# Designing a minibinder against a GFA family protein from Rhodobacterales

Target sequence: MAALTGHCDCGAVTITVPSPPEEINACPCDYCRRAGARWGYYKAGSALITGETATYRRAAKVADFHRCATCGIVTHWDGNGVTPHMGVNMTNFDQATLAGIPVVQDP

Starting binder: SSAYLKLSFDELREMVANIAAKQSSEDIAAQIDMLENGRPLLPRSFSPKNREFFIRELREALVRVEARERAQQ

A model of the two together, with the target as the first chain:
């Protein structure tokens, strides 16, 4: 399928991914539950992010969770060169386009 | 879950090498503790076997980083 573009609530941050994810992970951990995040996973560096984000560092400094600096919507996480993967919060995308992609709750 | 990201042991070693280059022994020890006590953060993208291997590699890195820090005093 073709590349997808999503954005935060105010539009200041945009996210472009090369394809829809194969699954969407509704991670049950406390941070992700509170944030309402729905992760699509990608190789590090494969998503194009534009606009200003703020970060929250978790996972013993392995991961930074990004949110729009203006409206606060969680956009993605990355490993800052430590991990080969990143996560994109798929709630920022047209949900009709994501229909049919299974949502899983990763243990 | 099929959502597990497939990481090779070589990729895991590279992650550990990057961690050891960038983090203090205190930070590495905190990461091991979080992983062993069942806090499913980033490592939930790992298979159980990969998670076990990653923890083992971090413990070895911790020893090396501690020794390096002592030598720099």
């Amino acid at each position: 399928m073709a590349a997808l573009t999503g954005h935060c609530d105010c539009g200041a941050v945009t996210i472009t991914v090369p394809s829809p994810p194969e699954e969407i992970n509704a991670c049950p951990c406390d941070y992700c539950r509170r944030a309402g995040a729905r992760w699509g996973y990608y190789k590090a560096g494969s998503a194009l992010i534009t606009g200003e984000t703020a970060t929250y560092r978790r996972a013993a400094k392995v991961a930074d969770f990004h949110r729009c600096a203006t409206c606060g919507i969680v956009t993605h996480w990355d490993g800052n060169g430590v991990t080969p993967h990143m996560g994109v919060n798929m709630t920022n995308f047209d949900q009709a386009t994501l229909a049919g992609i299974p949502v899983v709750q990763d243990p | 879950s099929s959502a597990y990201l497939k990481l090779s042991f070589d990729e895991l070693r590279e992650m550990v090498a990057n961690i050891a280059a960038k983090q203090s022994s205190e930070d590495i020890a905190a990461q091991i503790d979080m992983l062993e006590n069942g806090r499913p953060l980033l490592p939930r993208s790992f298979s159980p076997k990969n998670r076990e291997f990653f923890i083992r590699e971090l413990r070895e890195a911790l020893v090396r980083v501690e020794a390096r820090e002592r030598a720099q005093q």

Every structure and binding effect described here is computed rather than measured.

## The N-terminal stretch and nearby contacts

Problem: Binder Y4 only grazes target P107. What does Y4R do to the strength of the complex?

Solution: It strengthens the predicted complex and becomes the running best. R4 forms a salt bridge with target E23, which loses its hydrogen bond to binder S2. A positive charge probably suits this acidic patch.

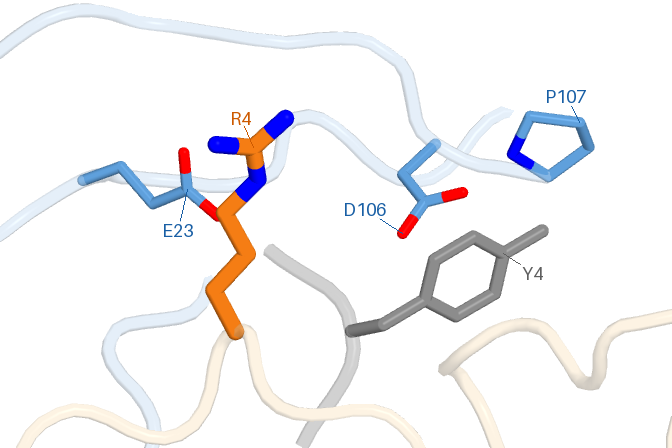
Y4R near target E23, D106 and P107, with the old side chain gray, the new one orange and target residues blue. Only one of the repeated predictions is pictured each time, with dashes for its possible hydrogen bonds; the text counts only contacts that most of the models share.

Problem: Binder S2 and K22 make glancing contacts, E11 rests on target P84, and P43 sits against target C32, W39, F65 and W77. Should I prioritize S2G, E11L, K22S and P43T together?

Solution: No, predicted binding falls sharply, with no reliable pose. Threonine may fit the aromatic pocket poorly, but the replacements cannot be judged separately.

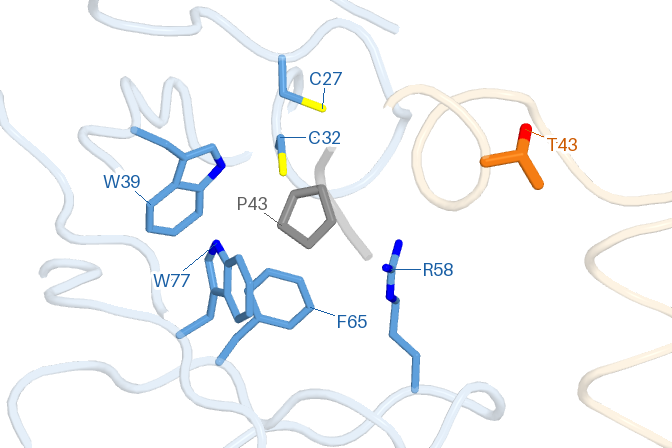
P43T laid onto the earlier pose, near target W39, F65 and W77.

Problem: Binder E11 touches target P84, while R44 lies against target Y41 and hydrogen-bonds to H85. Is E11D with R44Q enhancing, neutral or detrimental?

Solution: Enhancing, by prediction, and both are kept. The shorter side chains hold the same contacts, so the gain has no evident explanation.

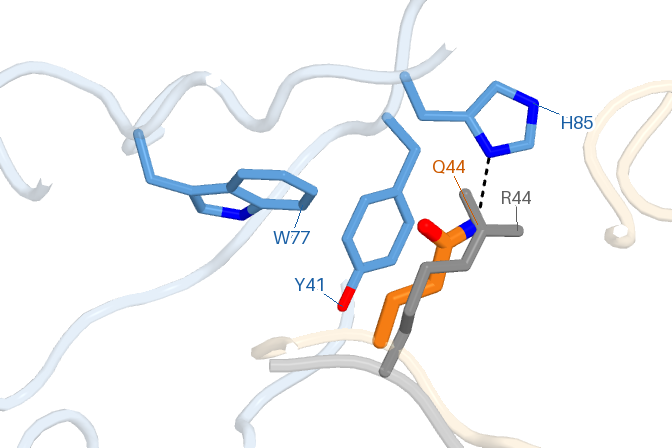
R44Q beside target Y41, W77 and H85.

Problem: Binder S1 grazes target E22, L7 and M15 flank target P84, and L41 brushes target A60 and V62. Is binding enhanced by S1V, L7V, M15E and L41F?

Solution: No, it is predicted to be greatly diminished, and the pose becomes uncertain. Shortening L7 and charging M15 could both spoil the nonpolar cover over target P84.

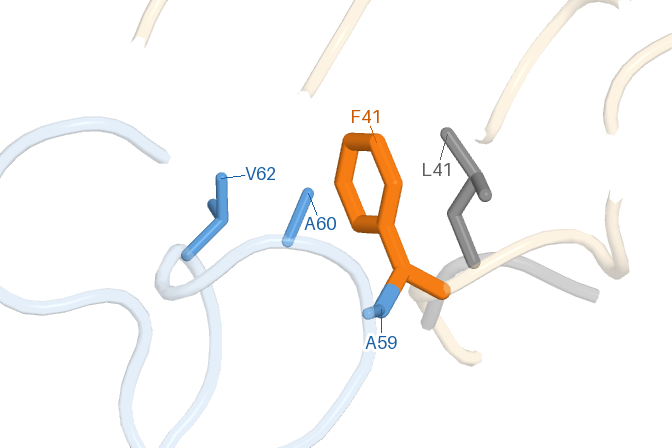
L41F near target A59, A60 and V62.

## The binder's central loop and its surroundings

Problem: Binder S45 hydrogen-bonds to target D106. What does S45P do to the complex?

Solution: The modelled complex is stronger, making this the running best. P45 gives up that bond but lies against target Y41 and D106, while binder Q44 reaches target W77 and binder F46 gains a backbone hydrogen bond with target P107. Proline may stiffen the loop in a useful shape.

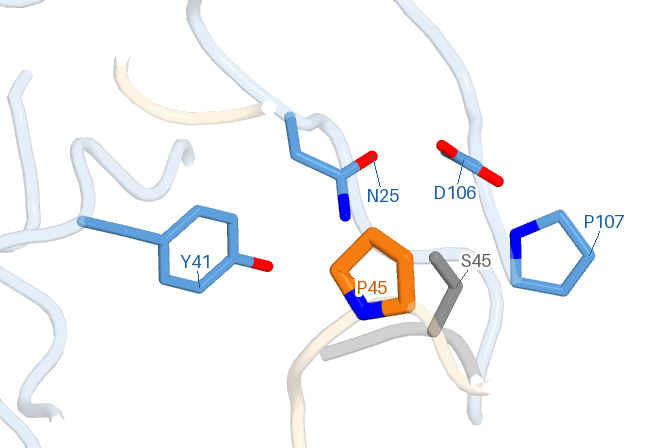
S45P among target N25, Y41, D106 and P107.

Problem: Binder K6 skims target H85, Q23 hydrogen-bonds to the backbone of target K61, S25 has no steady partner, and P40 skims target C29 and R58. Should I prioritize K6R, Q23H, S25A and P40R?

Solution: Yes, predicted binding rises, and all four carry forward. R6 pairs with target E23, and H23 leans on target K61. R40 touches target C27, forms a salt bridge with D106 and hydrogen-bonds to the P107 backbone. The new charge pairs plausibly outweigh losing the contacts that binder Q44 and F46 had just gained.

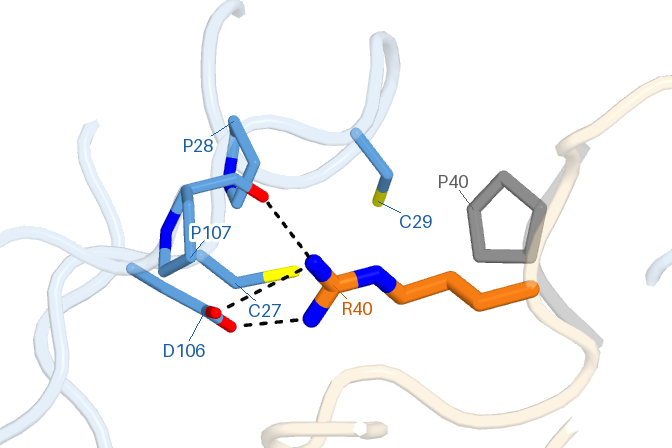
P40R near target C27, D106 and P107.

Problem: Binder H23 touches target K61, R40 pairs with target D106, Q44 hydrogen-bonds to target H85, and P45 touches target Y41. How would you classify H23L, R40P, Q44Y and P45S together?

Solution: Detrimental in the prediction, so the running best stands. S45 regains hydrogen bonding to target D106, but the R40 and R6 salt bridges disappear, and Y44 touches target W77 instead of H85. Undoing S45P and losing those polar links probably both contribute.

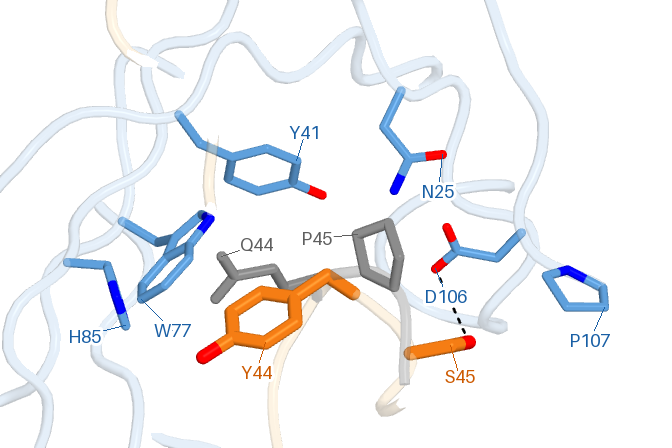
Q44Y and P45S near target Y41, W77, H85 and D106.

Problem: Binder A3 touches target E22, K22 grazes target N80 to V82, Q31 hydrogen-bonds to the target A60 backbone, and P43 nestles against target W39, F65 and W77. Do A3W, K22I, Q31I and P43Y enhance binding?

Solution: No, computed binding drops steeply, without a trustworthy pose. Tyrosine may not fit proline's place, and isoleucine cannot make Q31's side-chain hydrogen bond.

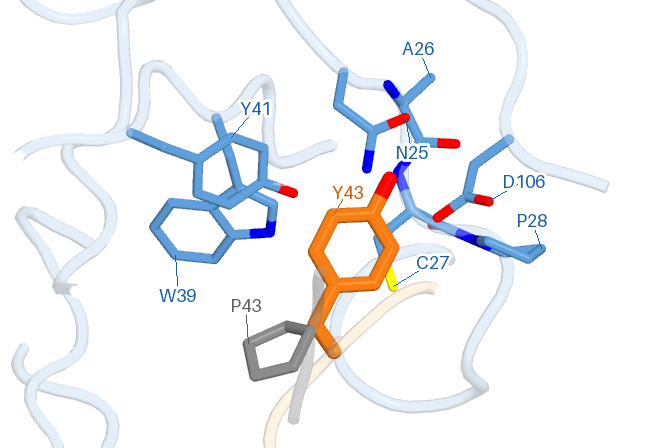
P43Y laid onto the earlier pose, near target C27, W39 and Y41.

## The helices and the nonpolar contacts

Problem: Binder R59, in the third helix, has no steady target contact. What does R59K do to the complex?

Solution: Nothing notable is predicted, and it is not kept. Lysine preserves the charge and likewise finds no partner.

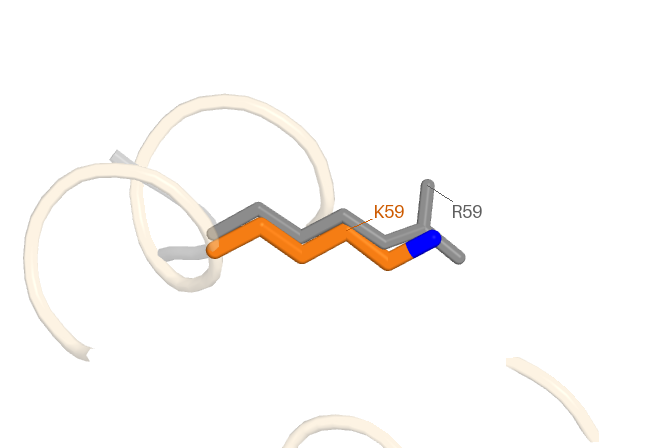
R59K, with no target residue close enough to draw.

Problem: Binder L7 rests on target P84, L42 on target V62, W77 and T83, P43 in the aromatic pocket, and P45 on target Y41 and D106. Should I prioritize L7M, L42W, P43M and P45L?

Solution: No, predicted binding is far weaker, and no dependable pose emerges. Removing two prolines while adding a bulky tryptophan could well distort the loop.

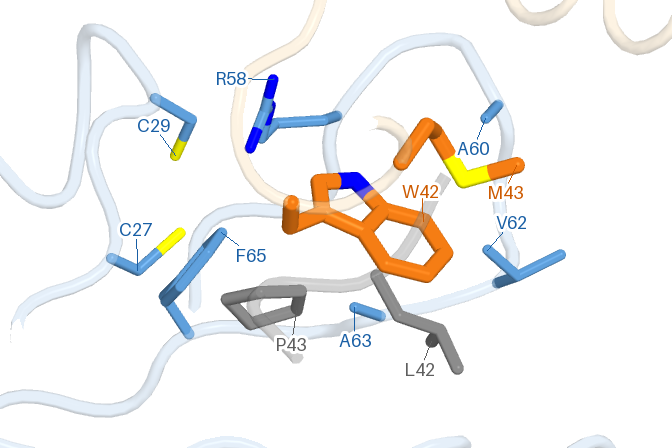
P43M and L42W laid onto the earlier pose, near target V62, A63 and F65.

Problem: Binder L7 touches target P84, N18 hydrogen-bonds to the backbone of target G81 and V82, D27 pairs with target K61, and P45 touches target Y41. How do L7V, N18L, D27R and P45F affect affinity?

Solution: They are predicted to be strongly detrimental, leaving the pose unresolved. Leucine cannot make asparagine's side-chain hydrogen bonds, and arginine would face a like charge at target K61, though neither effect is isolated.

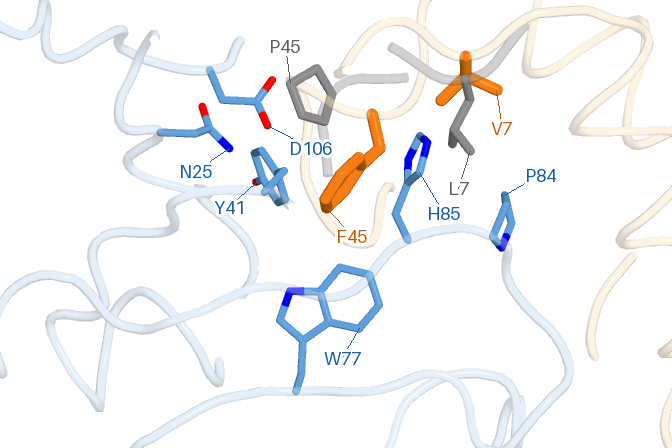
P45F and L7V laid onto the earlier pose, near target Y41, P84, H85 and D106.

Problem: Binder L7 touches target P84, L42 meets target V62, W77 and T83, and S24 and E52 lack steady partners. Is binding enhanced by L7F, S24T, L42I and E52R?

Solution: Yes, in the model, and this becomes the running best. F7 covers both target P84 and H85, I42 keeps leucine's partners, and T24 and R52 stay unengaged. The broader ring may be what helps, even as binder R6 loses its salt bridge and P45 slips off target Y41.

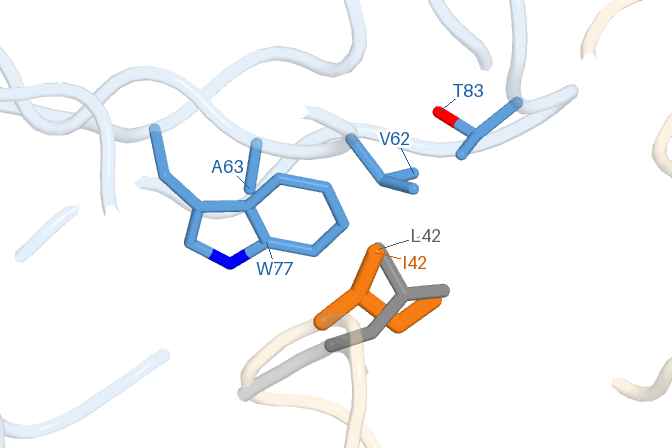
L42I among target V62, A63, W77 and T83.

## The acidic patch, the aromatic pocket and the periphery

Problem: Binder S1 has no steady contact, S2 grazes target E23, R4 forms salt bridges with target E22 and E23, and F7 covers target P84 and H85. What do S1R, S2F, R4Q and F7L do to the complex?

Solution: They weaken the predicted complex and are dropped. R1 and F2 find no partners, Q4 only skims the glutamates, and L7 no longer reaches target H85. The lost charge pairs and smaller cover are the likely costs.

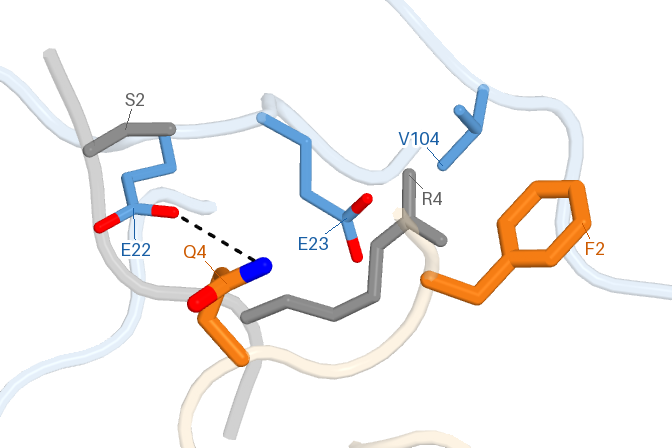
S2F and R4Q near target E22 and E23, with the old binder laid onto the new pose.

Problem: Binder P43 sits against target W39, F65 and W77, and its backbone hydrogen-bonds to target Y41. Should I prioritize P43V?

Solution: No, this replacement alone greatly lowers predicted binding. Valine keeps those packing partners and adds target C27, C32 and Y41, but the backbone bond disappears, as does binder R40's salt bridge to target D106. Proline probably sets the loop's shape, which would also fit the setbacks in designs carrying threonine, tyrosine or methionine here.

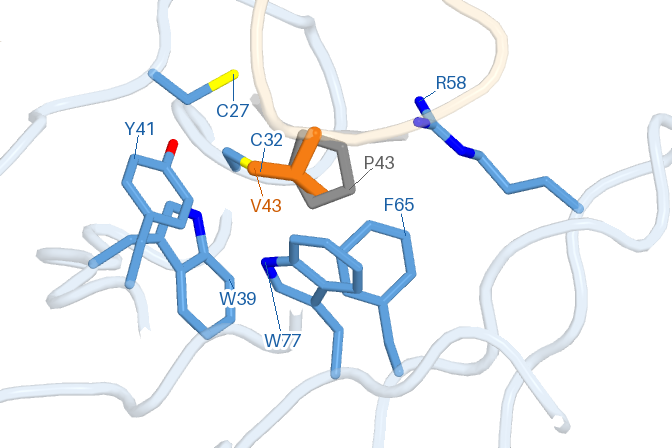
P43V among target C27, C32, W39, Y41, F65 and W77.

Problem: Neither binder V16, in the first helix, nor R59 steadily contacts the target. How would you classify V16A with R59K?

Solution: Neutral, by prediction, so the running best stays. Neither new residue engages the target. Elsewhere, binder K22 and P45 settle onto target V82 and Y41 respectively, while binder Q31 loses its packing against target A60.

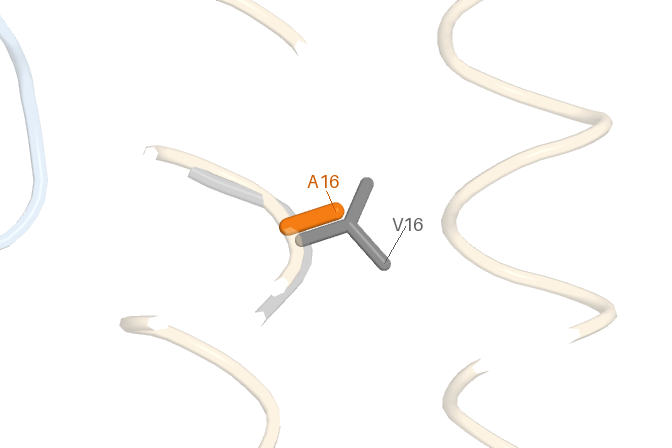
V16A, with no target residue close enough to draw.

Problem: Binder S2 grazes target E23, while V16, R39 and F46 have no steady contacts. Is binding enhanced by S2R, V16A, R39E and F46M?

Solution: Yes, predicted binding is enhanced, and all four are kept. Only R2 touches the target, resting against E22. The shifts at binder K22, P45 and Q31 also occurred in the preceding neutral design, so they hardly explain the gain. Extra positive charge near the target's glutamates might.

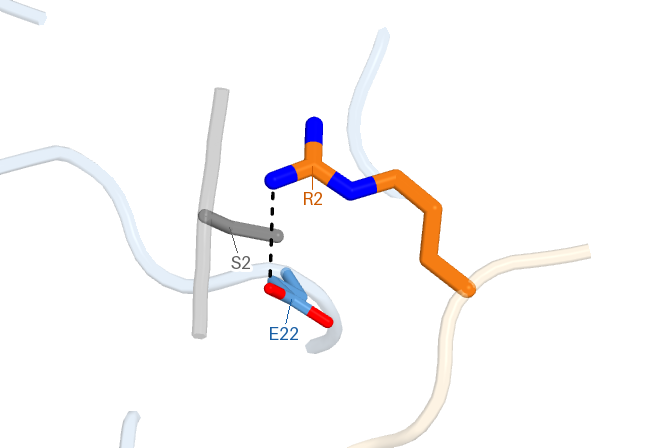
S2R beside target E22, with the old binder laid onto the new pose.

## The whole interface

This last design is the best overall, with a confidently modelled interface and much stronger predicted binding than the start.

Final binder: SRARLRFSFDDLREMAANIAAKHTAEDIAAQIDMLENGERLIPQPMSPKNRRFFIRELREALVRVEARERAQQ

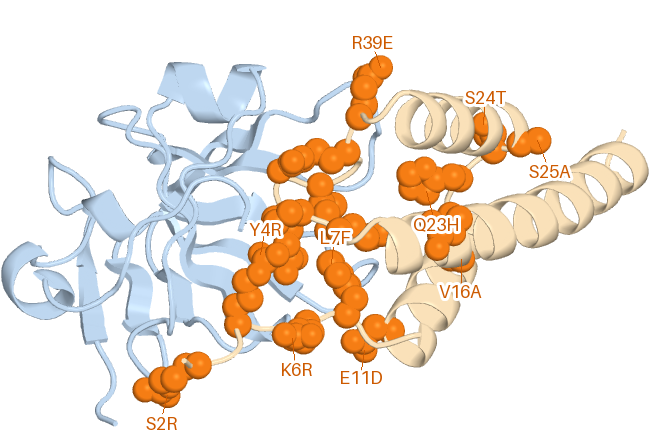
The final complex, with the target pale blue, the binder pale orange and side chains that differ from the start as orange spheres.

The predictions favor a proline-shaped central loop, with binder P43 against target W39, F65 and W77, and P45 against target Y41 and D106. Around them, the favored binder has aliphatic residues at 41 and 42 for target V62, and glutamine at 44 to hydrogen-bond with target H85.

The favored charges complement the target's: binder R2 and R4 face target E22 and E23, R40 pairs with target D106, and D27 with target K61. Binder L5, F7, M15 and I19 give nonpolar cover along target V82 to H85, while N18 and Q31 bond to exposed target backbone.

Above all, avoid replacing binder P43, even with a residue that touches more of the target. The predictions also disfavor designs that remove salt bridges, shrink position 7 or crowd the loop, though that evidence comes from combined replacements.